Q: The target is a PqqD family protein from Sellimonas: MRLKDELMIHKVSDETVVVPTGKLSIEFQGIIRNNETAGFIMELLKDDRTEEELVDEVLCVYDADRETVSRDVHRIVLMLEKEGLLQ

The starting design is a 90-residue minibinder: SFFFEIYKSENPEEFIEEAIGELYEVIKELRERKKEKEDEEDLIAAILKFDADEIEKILNEFEDDELVELAKELFKLIINVFKKRKEKEQ

Structure prediction before any mutation:
């Protein structure tokens, strides 16, 4: 899974902001605000990743337990899928 | 912990408030990168008035910065949602 190319992903201050462009901005009229950790997931999804790969990358960088990270990653992926932001 | 929030035009008041805040932060970041003197009152006034000519004038001060395009797209979204909200109020 990967974020659609029409999504702009930029770090602003201590957050990562995701903004739609082009035709995607008609279908998804919204923005996404992320803290550093969720923003790390957004950056990883610029490339094709599985949920397991996302969890592994987070656990390599952040001191957290796998069960909590896996649940949070799954929630984020489900919300991105629901909004039609994944390809 | 993960903070991940989606703000959508279905709740236009919340979306506009959050998106205006992000546009303000983007332009402040641009000004800091160029070490320009900040004028918060002018920036806030331009955004709150939805003054496209003034926002464009401000953004034209910054060349080849990835945040310039982000600011432009944020502003477009804000304007579109605001216009749709005003149409529904009639």
């Amino acid at each position: 899974m990967r974020l659609k190319d029409e999504l702009m992903i930029h770090k602003v201050s201590d957050e990562t902001v995701v903004v739609p462009t082009g035709k995607l901005s008609i279908e998804f009229q919204g923005i996404i605000r992320n803290n550093e950790t969720a923003g790390f997931i957004m950056e990883l999804l610029k490339d094709d990743r599985t949920e397991e790969e996302l969890v592994d990358e987070v656990l390599c960088v952040y001191d957290a337990d796998r069960e909590t990270v896996s649940r949070d990653v799954h929630r984020i992926v489900l919300m991105l899928e629901k909004e039609g932001l994944l390809q | 912990s993960f903070f991940f929030e989606i703000y959508k035009s279905e709740n236009p008041e919340e979306f506009i408030e959050e998106a205006i805040g992000e546009l303000y932060e983007v332009i402040k970041e641009l000004r800091e990168r160029k070490k320009e003197k900040e004028d918060e009152e002018d920036l806030i006034a331009a955004i709150l008035k939805f003054d496209a000519d003034e926002i464009e004038k401000i953004l034209n001060e910054f060349e080849d910065d990835e945040l310039v395009e982000l600011a432009k797209e944020l502003f477009k979204l804000i304007i579109n949602v605001f216009k749709k909200r005003k149409e529904k109020e009639q």

How does it sit?

A: The binder's first strand pairs with the target's backbone at Ile31 and Arg33. Binder Phe2 and Phe4 lie against the target's helices, while binder helices 1 and 4 cover its strands. All structures and binding outcomes here are computed, not measured.

Q: The first design is p.Phe4Pro + p.Leu67Phe + p.Leu74Arg. Phe4 packs against target Ile32, Met42, Ile76, Met79 and Leu80, Leu67 grazes target His10, and Leu74 touches target Val19. Is it predicted to be stickier?

A: No, far less sticky, with no reliable pose. Proline may disrupt the strand, and arginine brings charge to a greasy contact.

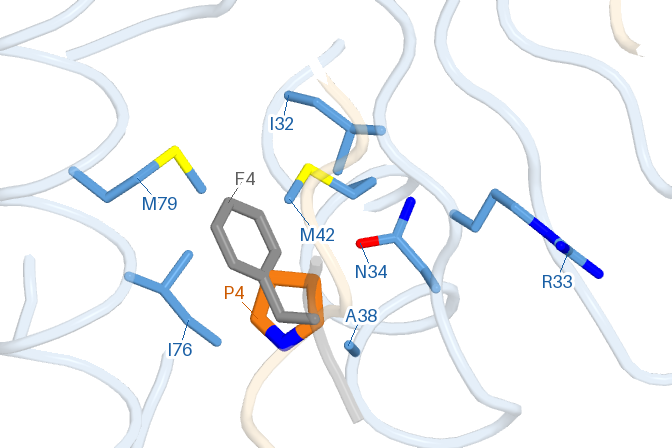
Binder swap p.Phe4Pro near target Ile32, Met42 and Ile76, with the old side chain gray, the new one orange and target residues blue. Only one of the repeated predictions is pictured each time, with dashes for its possible hydrogen bonds; some don't hold up in repeat predictions, and the text doesn't count them.

Q: In the binder, Glu5 pairs backbones with target Arg33, Lys8 forms a salt bridge with target Glu83, and Phe15 rests on target Gly30 and Ile31. Is p.Glu5Gln + p.Lys8Arg + p.Phe15Tyr a predicted gain-of-binding variant?

A: No, it loses heavily and finds no dependable pose. The contacts don't explain why such conservative swaps cost so much.

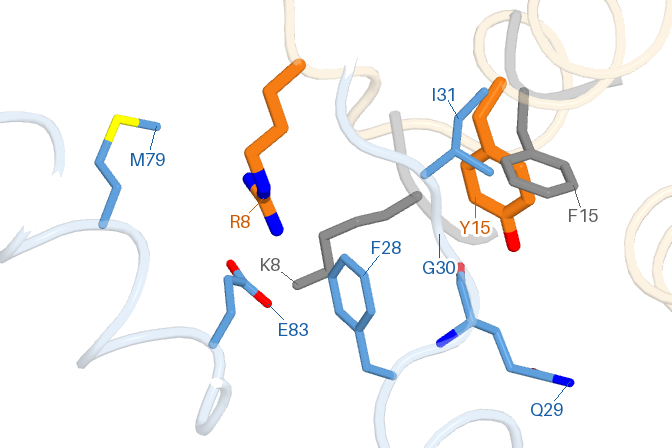
Swaps p.Lys8Arg and p.Phe15Tyr laid onto the earlier pose, near target Phe28, Ile31 and Glu83.

Q: Would you expect p.Phe4Ser + p.Glu66Leu + p.Glu69Ile + p.Leu77Ser to loosen the hold? Phe4 fills the hydrophobic pocket, Glu66 touches target His10, Glu69 brushes target Met8, and Leu77 meets target Pro20.

A: Yes, the predicted hold loosens greatly, leaving the placement uncertain. The small, polar serines probably give up nonpolar packing.

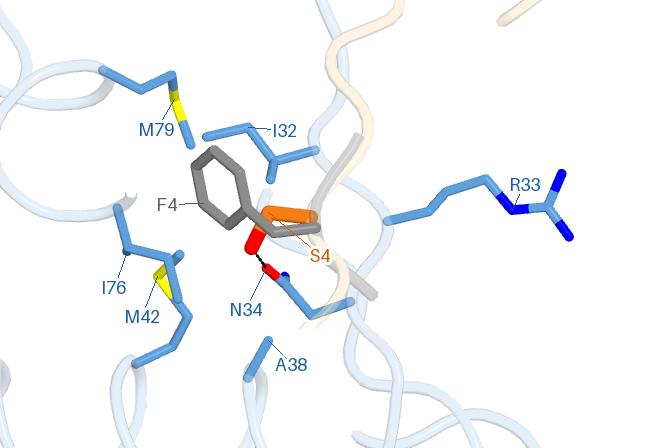
Swap p.Phe4Ser near target Ile32, Met42 and Met79.

Q: Binder Phe15 covers target Ile31, Glu18 pairs with target Arg33, and Glu73 touches target Met8 and Thr21. Claim: p.Phe15Glu + p.Glu18Asp + p.Glu73Arg and the baseline, our best so far, bind about equally. True or false?

A: False; predicted binding is far worse, without a credible pose. Glutamate may suit the Ile31 surface poorly, and the shorter aspartate may miss Arg33.

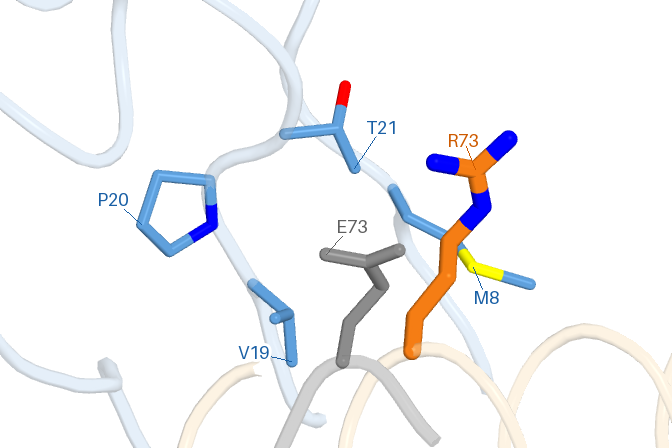
Swap p.Glu73Arg near target Met8 and Thr21.

Q: Is modelled binding worse or better with p.Phe3His + p.Lys8Phe + p.Glu22Trp + p.Glu73Leu? Phe3 lies along target Arg33 to Asn35, Lys8 pairs with target Glu83, Glu22 bridges to target Arg33 near the like-charged Glu15, and Glu73 touches target Met8.

A: Much worse. Binder Trp22 spreads over target Val12, Val17 and Ile31, but both salt bridges go, and binder Phe4 leaves target Ile32, Met42 and Leu80. Those losses likely outweigh the added packing.

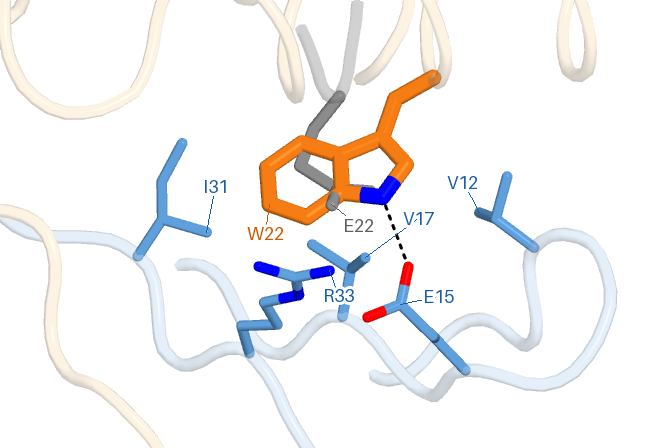
Swap p.Glu22Trp near target Val12, Glu15, Val17 and Arg33.

Q: Does p.Phe3Asn + p.Glu22Gly + p.Leu70Met make the modelled binder stickier? Phe3 hydrogen-bonds to target Asn35, Glu22 pairs with target Arg33, and Leu70 contacts target Met8, His10 and Val19.

A: No, about equally sticky, so the baseline stays. Asn3 keeps its backbone bonds, and Met70 also reaches target Ile9 and Val17. Gly22 gives up the salt bridge but also the repulsion from target Glu15, which may even out.

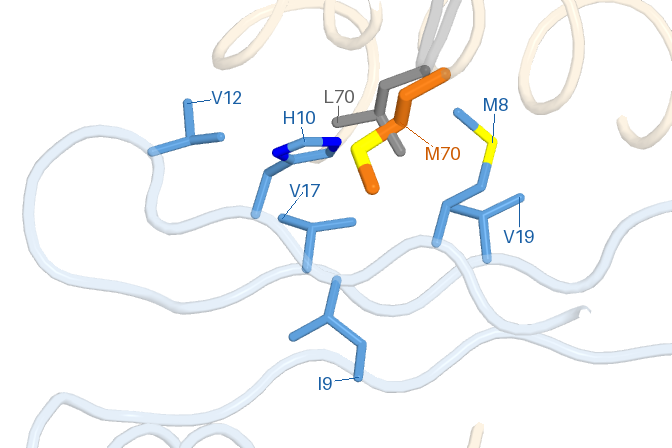
Swap p.Leu70Met near target Met8, His10, Val17 and Val19.

Q: Should p.Phe3Tyr + p.Phe4Met + p.Glu18Asp + p.Glu73Phe count as a predicted gain of binding? Phe3 borders target Asn35, Phe4 occupies the pocket, Glu18 bridges to target Arg33, and Glu73 meets target Thr21.

A: No, it loses badly, and no trustworthy pose emerges. Shortening Glu18 again could matter, but no single swap can be blamed.

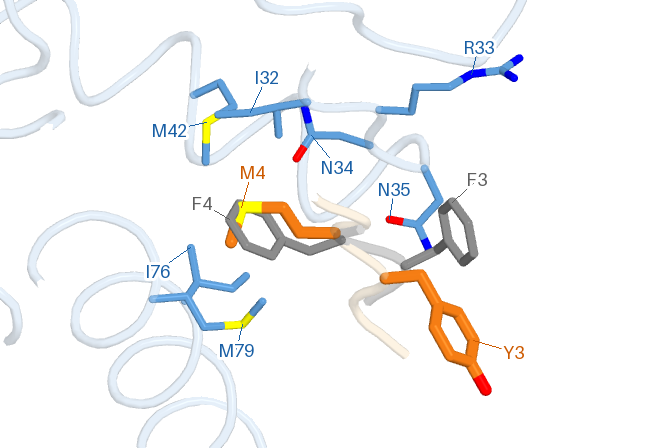
Swaps p.Phe4Met and p.Phe3Tyr near target Ile32, Asn35 and Met42.

Q: Binder Phe2 packs among target Thr37, Ile41, Val58 and Ile76, Glu22 sits by target Glu15 and Arg33, Leu74 touches target Val19, and Lys84 hydrogen-bonds to target Gln29. Would you expect p.Phe2Asn + p.Glu22Ile + p.Leu74Ile + p.Lys84Arg to loosen the hold?

A: No, the predicted hold tightens, and this becomes the baseline. Asn2 and Arg84 make little contact, but binder Phe3 moves onto target Thr37, Ala38 and Asp72. Ile74 adds target Ile31, and Ile22 packs against target Val17 and Arg33. Removing an acid near target Glu15 plausibly helps.

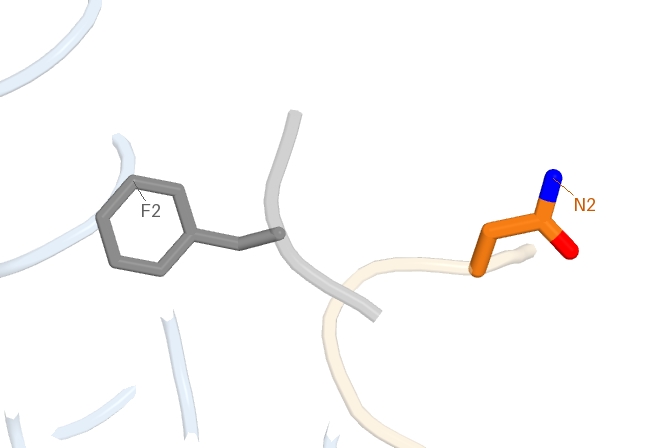
Swap p.Phe2Asn, with the old binder laid onto the new pose and no target residue near enough to draw.

Q: Now binder Phe3 touches target Thr37 and Asp72, Phe4 lies on target Arg75, Ile76 and Met79, and Glu25 skims target Val12. Claim: p.Phe3Asn + p.Phe4Met + p.Glu25Lys binds about as well as the baseline. True or false?

A: False; it is predicted to bind better and is carried forward. Met4 reaches target Ile32, Met42 and Leu80, Asn3 adds hydrogen bonding to target Asn35, and Lys25 forms salt bridges with target Asp14 and Glu15, despite Arg33 nearby. Pocket filling and charge pairing may both contribute. Met4 also appeared in a weaker design, so its company seems to matter.

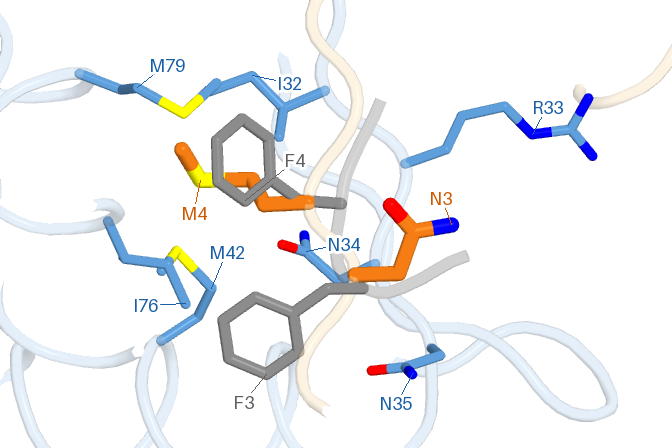
Swaps p.Phe4Met and p.Phe3Asn near target Ile32, Asn35, Met42 and Met79.

Q: Is computed binding worse or better with p.Ser9Lys + p.Glu29Pro + p.Glu73Leu? Ser9 hydrogen-bonds to target Gln29, Glu29 grazes target Val12, and Glu73 contacts target Met8 and Thr21.

A: Worse. Lys9 keeps only the backbone pairing among those bonds, and Leu73 trades target Met8 for Val19. Pro29 may distort helix 1, where binder Lys25 loses target Asp14.

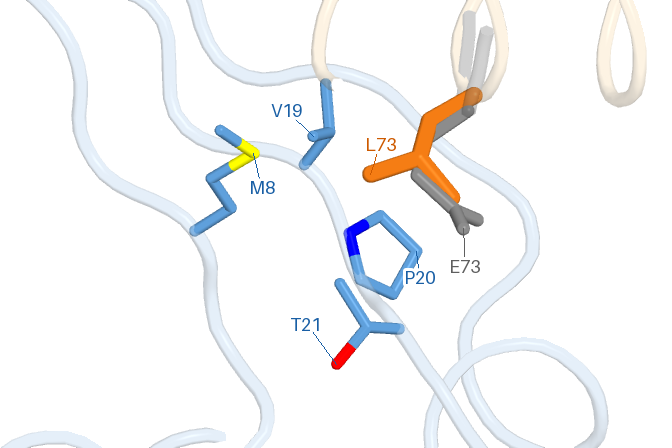
Swap p.Glu73Leu near target Met8, Val19 and Thr21.

Q: Binder Tyr7 lies on target Ile31 and Arg33, Glu69 touches target Met8, and Arg84 now bonds to target Gln29. Is p.Tyr7Ile + p.Glu69Lys + p.Arg84Lys predicted to be stickier?

A: No, about equally sticky, and it is not kept. Ile7 preserves the backbone pairing and packing against target Arg33, Lys69 only brushes target Met8, and Lys84 still reaches target Gln29. Isoleucine suits strands, which may explain the tolerance.

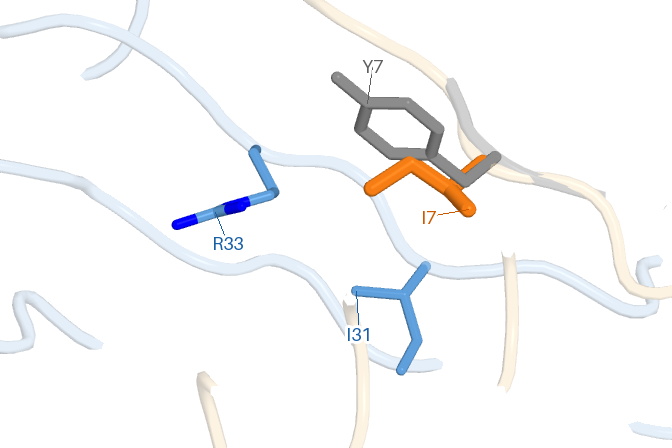
Swap p.Tyr7Ile beside target Ile31 and Arg33.

Q: Is p.Asn2Phe + p.Lys25Glu + p.Glu69Arg + p.Arg84Lys a gain-of-binding variant in the predictions? Asn2 now touches target Thr37, Asp72 and Ile76, Lys25 pairs with target Asp14 and Glu15, Glu69 meets target Met8, and Arg84 bonds to target Gln29.

A: No, it loses binding. Phe2 recovers its broad packing, and Arg69 and Lys84 keep their partners, but Glu25 forfeits the salt bridges. That suggests the charge pairing matters more than bulk at binder position 2.

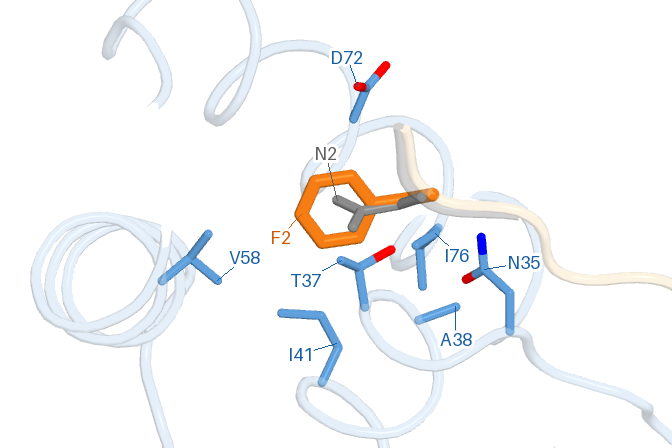
Swap p.Asn2Phe near target Thr37, Ile41, Val58 and Ile76.

Q: Would you expect p.Asn3His + p.Met4Lys + p.Ser9Gly + p.Glu29Met to loosen the hold? Asn3 bonds to target Asn35, Met4 fills the pocket, Ser9 bonds to target Gln29, and Glu29 skims target Val12.

A: Yes, it loosens in the prediction. His3 and Lys4 make no lasting contact, and Gly9 retains just the backbone pairing, though Met29 packs against target Val12. The cost of burying lysine's charge probably pushes the binder's tip away.

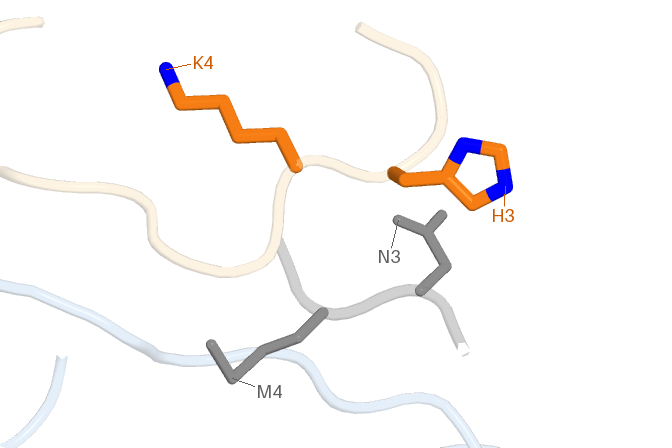
Swaps p.Met4Lys and p.Asn3His, with the old binder laid onto the new pose and no target residue within drawing range.

Q: Binder Tyr7 covers target Ile31 and Arg33, Ala19 has no stable partner, and Glu73 touches target Met8 and Thr21. Claim: p.Tyr7Gly + p.Ala19Lys + p.Glu73Asp roughly matches the baseline. True or false?

A: False; predicted binding is far worse, and the pose is unresolved. Glycine removes packing and may make the pairing strand too flexible.

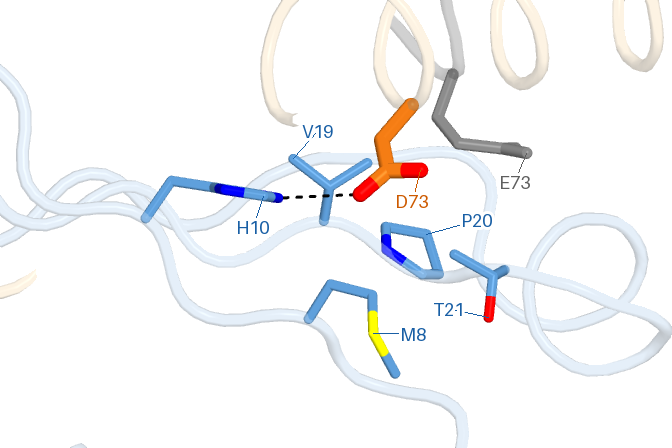
Swap p.Glu73Asp near target Met8, Val19 and Thr21.

Q: Is predicted binding worse or better with p.Asn3Leu + p.Met4Trp + p.Tyr7Ser + p.Leu70Lys? Asn3 holds target Asn35, Met4 sits in the pocket, Tyr7 covers target Ile31, and Leu70 contacts target Met8, His10 and Val19.

A: Far worse. Trp4 misses target Met42 and Leu80, perhaps being too bulky, while Leu3 shifts toward target Asp72. Ser7 keeps only its backbone pairing, and Lys70 bonds to target His10 but loses Val19.

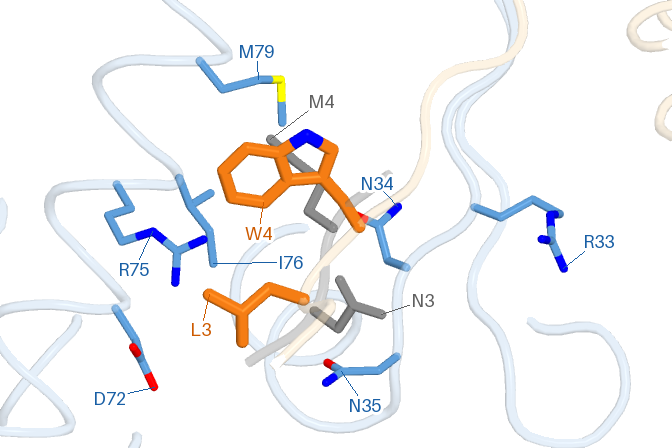
Swaps p.Met4Trp and p.Asn3Leu near target Asn35, Arg75, Ile76 and Met79.

Q: Binder Lys8 pairs with target Glu83, Leu67 grazes target His10 and Val12, and Arg84 bonds to target Gln29. Does p.Lys8Tyr + p.Leu67Lys + p.Arg84Asn make the modelled binder stickier?

A: No, less sticky. Tyr8 reduces the salt bridge to a hydrogen bond, and Asn84 loses target Gln29. A new bond from Lys67 to target Lys11's backbone apparently cannot compensate.

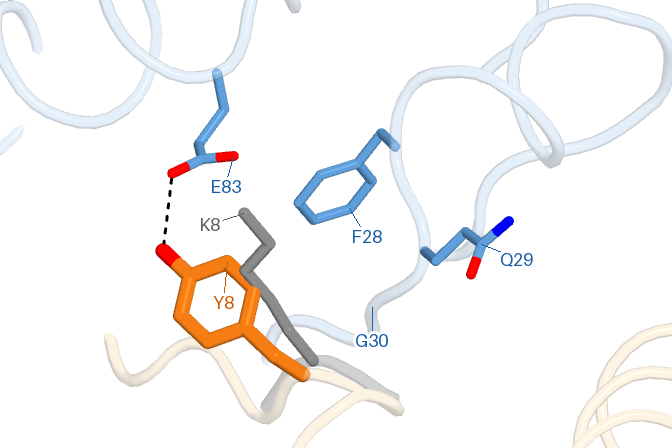
Swap p.Lys8Tyr near target Phe28 and Glu83.

Q: Which design comes out best overall?

A: The one with p.Phe2Asn + p.Phe3Asn + p.Phe4Met + p.Glu22Ile + p.Glu25Lys + p.Leu74Ile + p.Lys84Arg, which has a confidently modelled interface and better predicted binding than the start: SNNMEIYKSENPEEFIEEAIGILYKVIKELRERKKEKEDEEDLIAAILKFDADEIEKILNEFEDDELVELAKEIFKLIINVFKRRKEKEQ

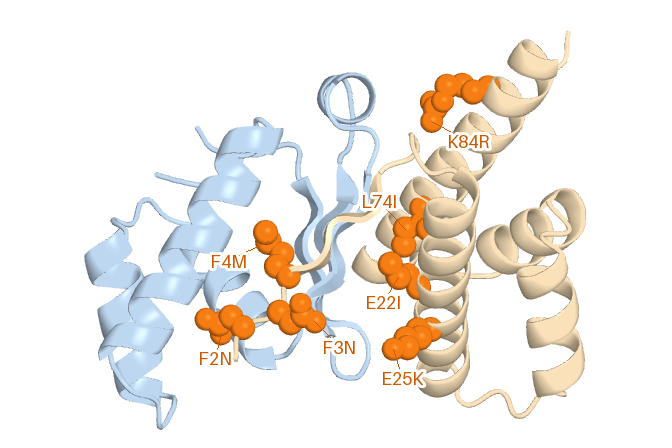
The final complex, with the target pale blue, the binder pale orange and side chains that differ from the start as orange spheres.

Q: What does this target want from a binder?

A: The predictions favor an intact strand running along target Gln29 to Asn35, with a flexible hydrophobic residue such as methionine at binder position 4 filling the pocket around target Met42 and Leu80. They favor a substantial side chain at binder position 7, such as tyrosine or isoleucine, and nonpolar packing from positions 15, 22, 70, 74 and 77. Asparagine serves at positions 2 and 3. Around that core, they favor binder Lys8 against target Glu83, Glu18 against target Arg33, and Lys25 against target Asp14 and Glu15.

They disfavor proline, serine, lysine or tryptophan at binder position 4, tiny residues at 7, and an acid at 25. Every design replacing binder Lys8, Phe15, Glu18 or Glu73 also fares worse. Because swaps always come in groups, each of these preferences is an inference.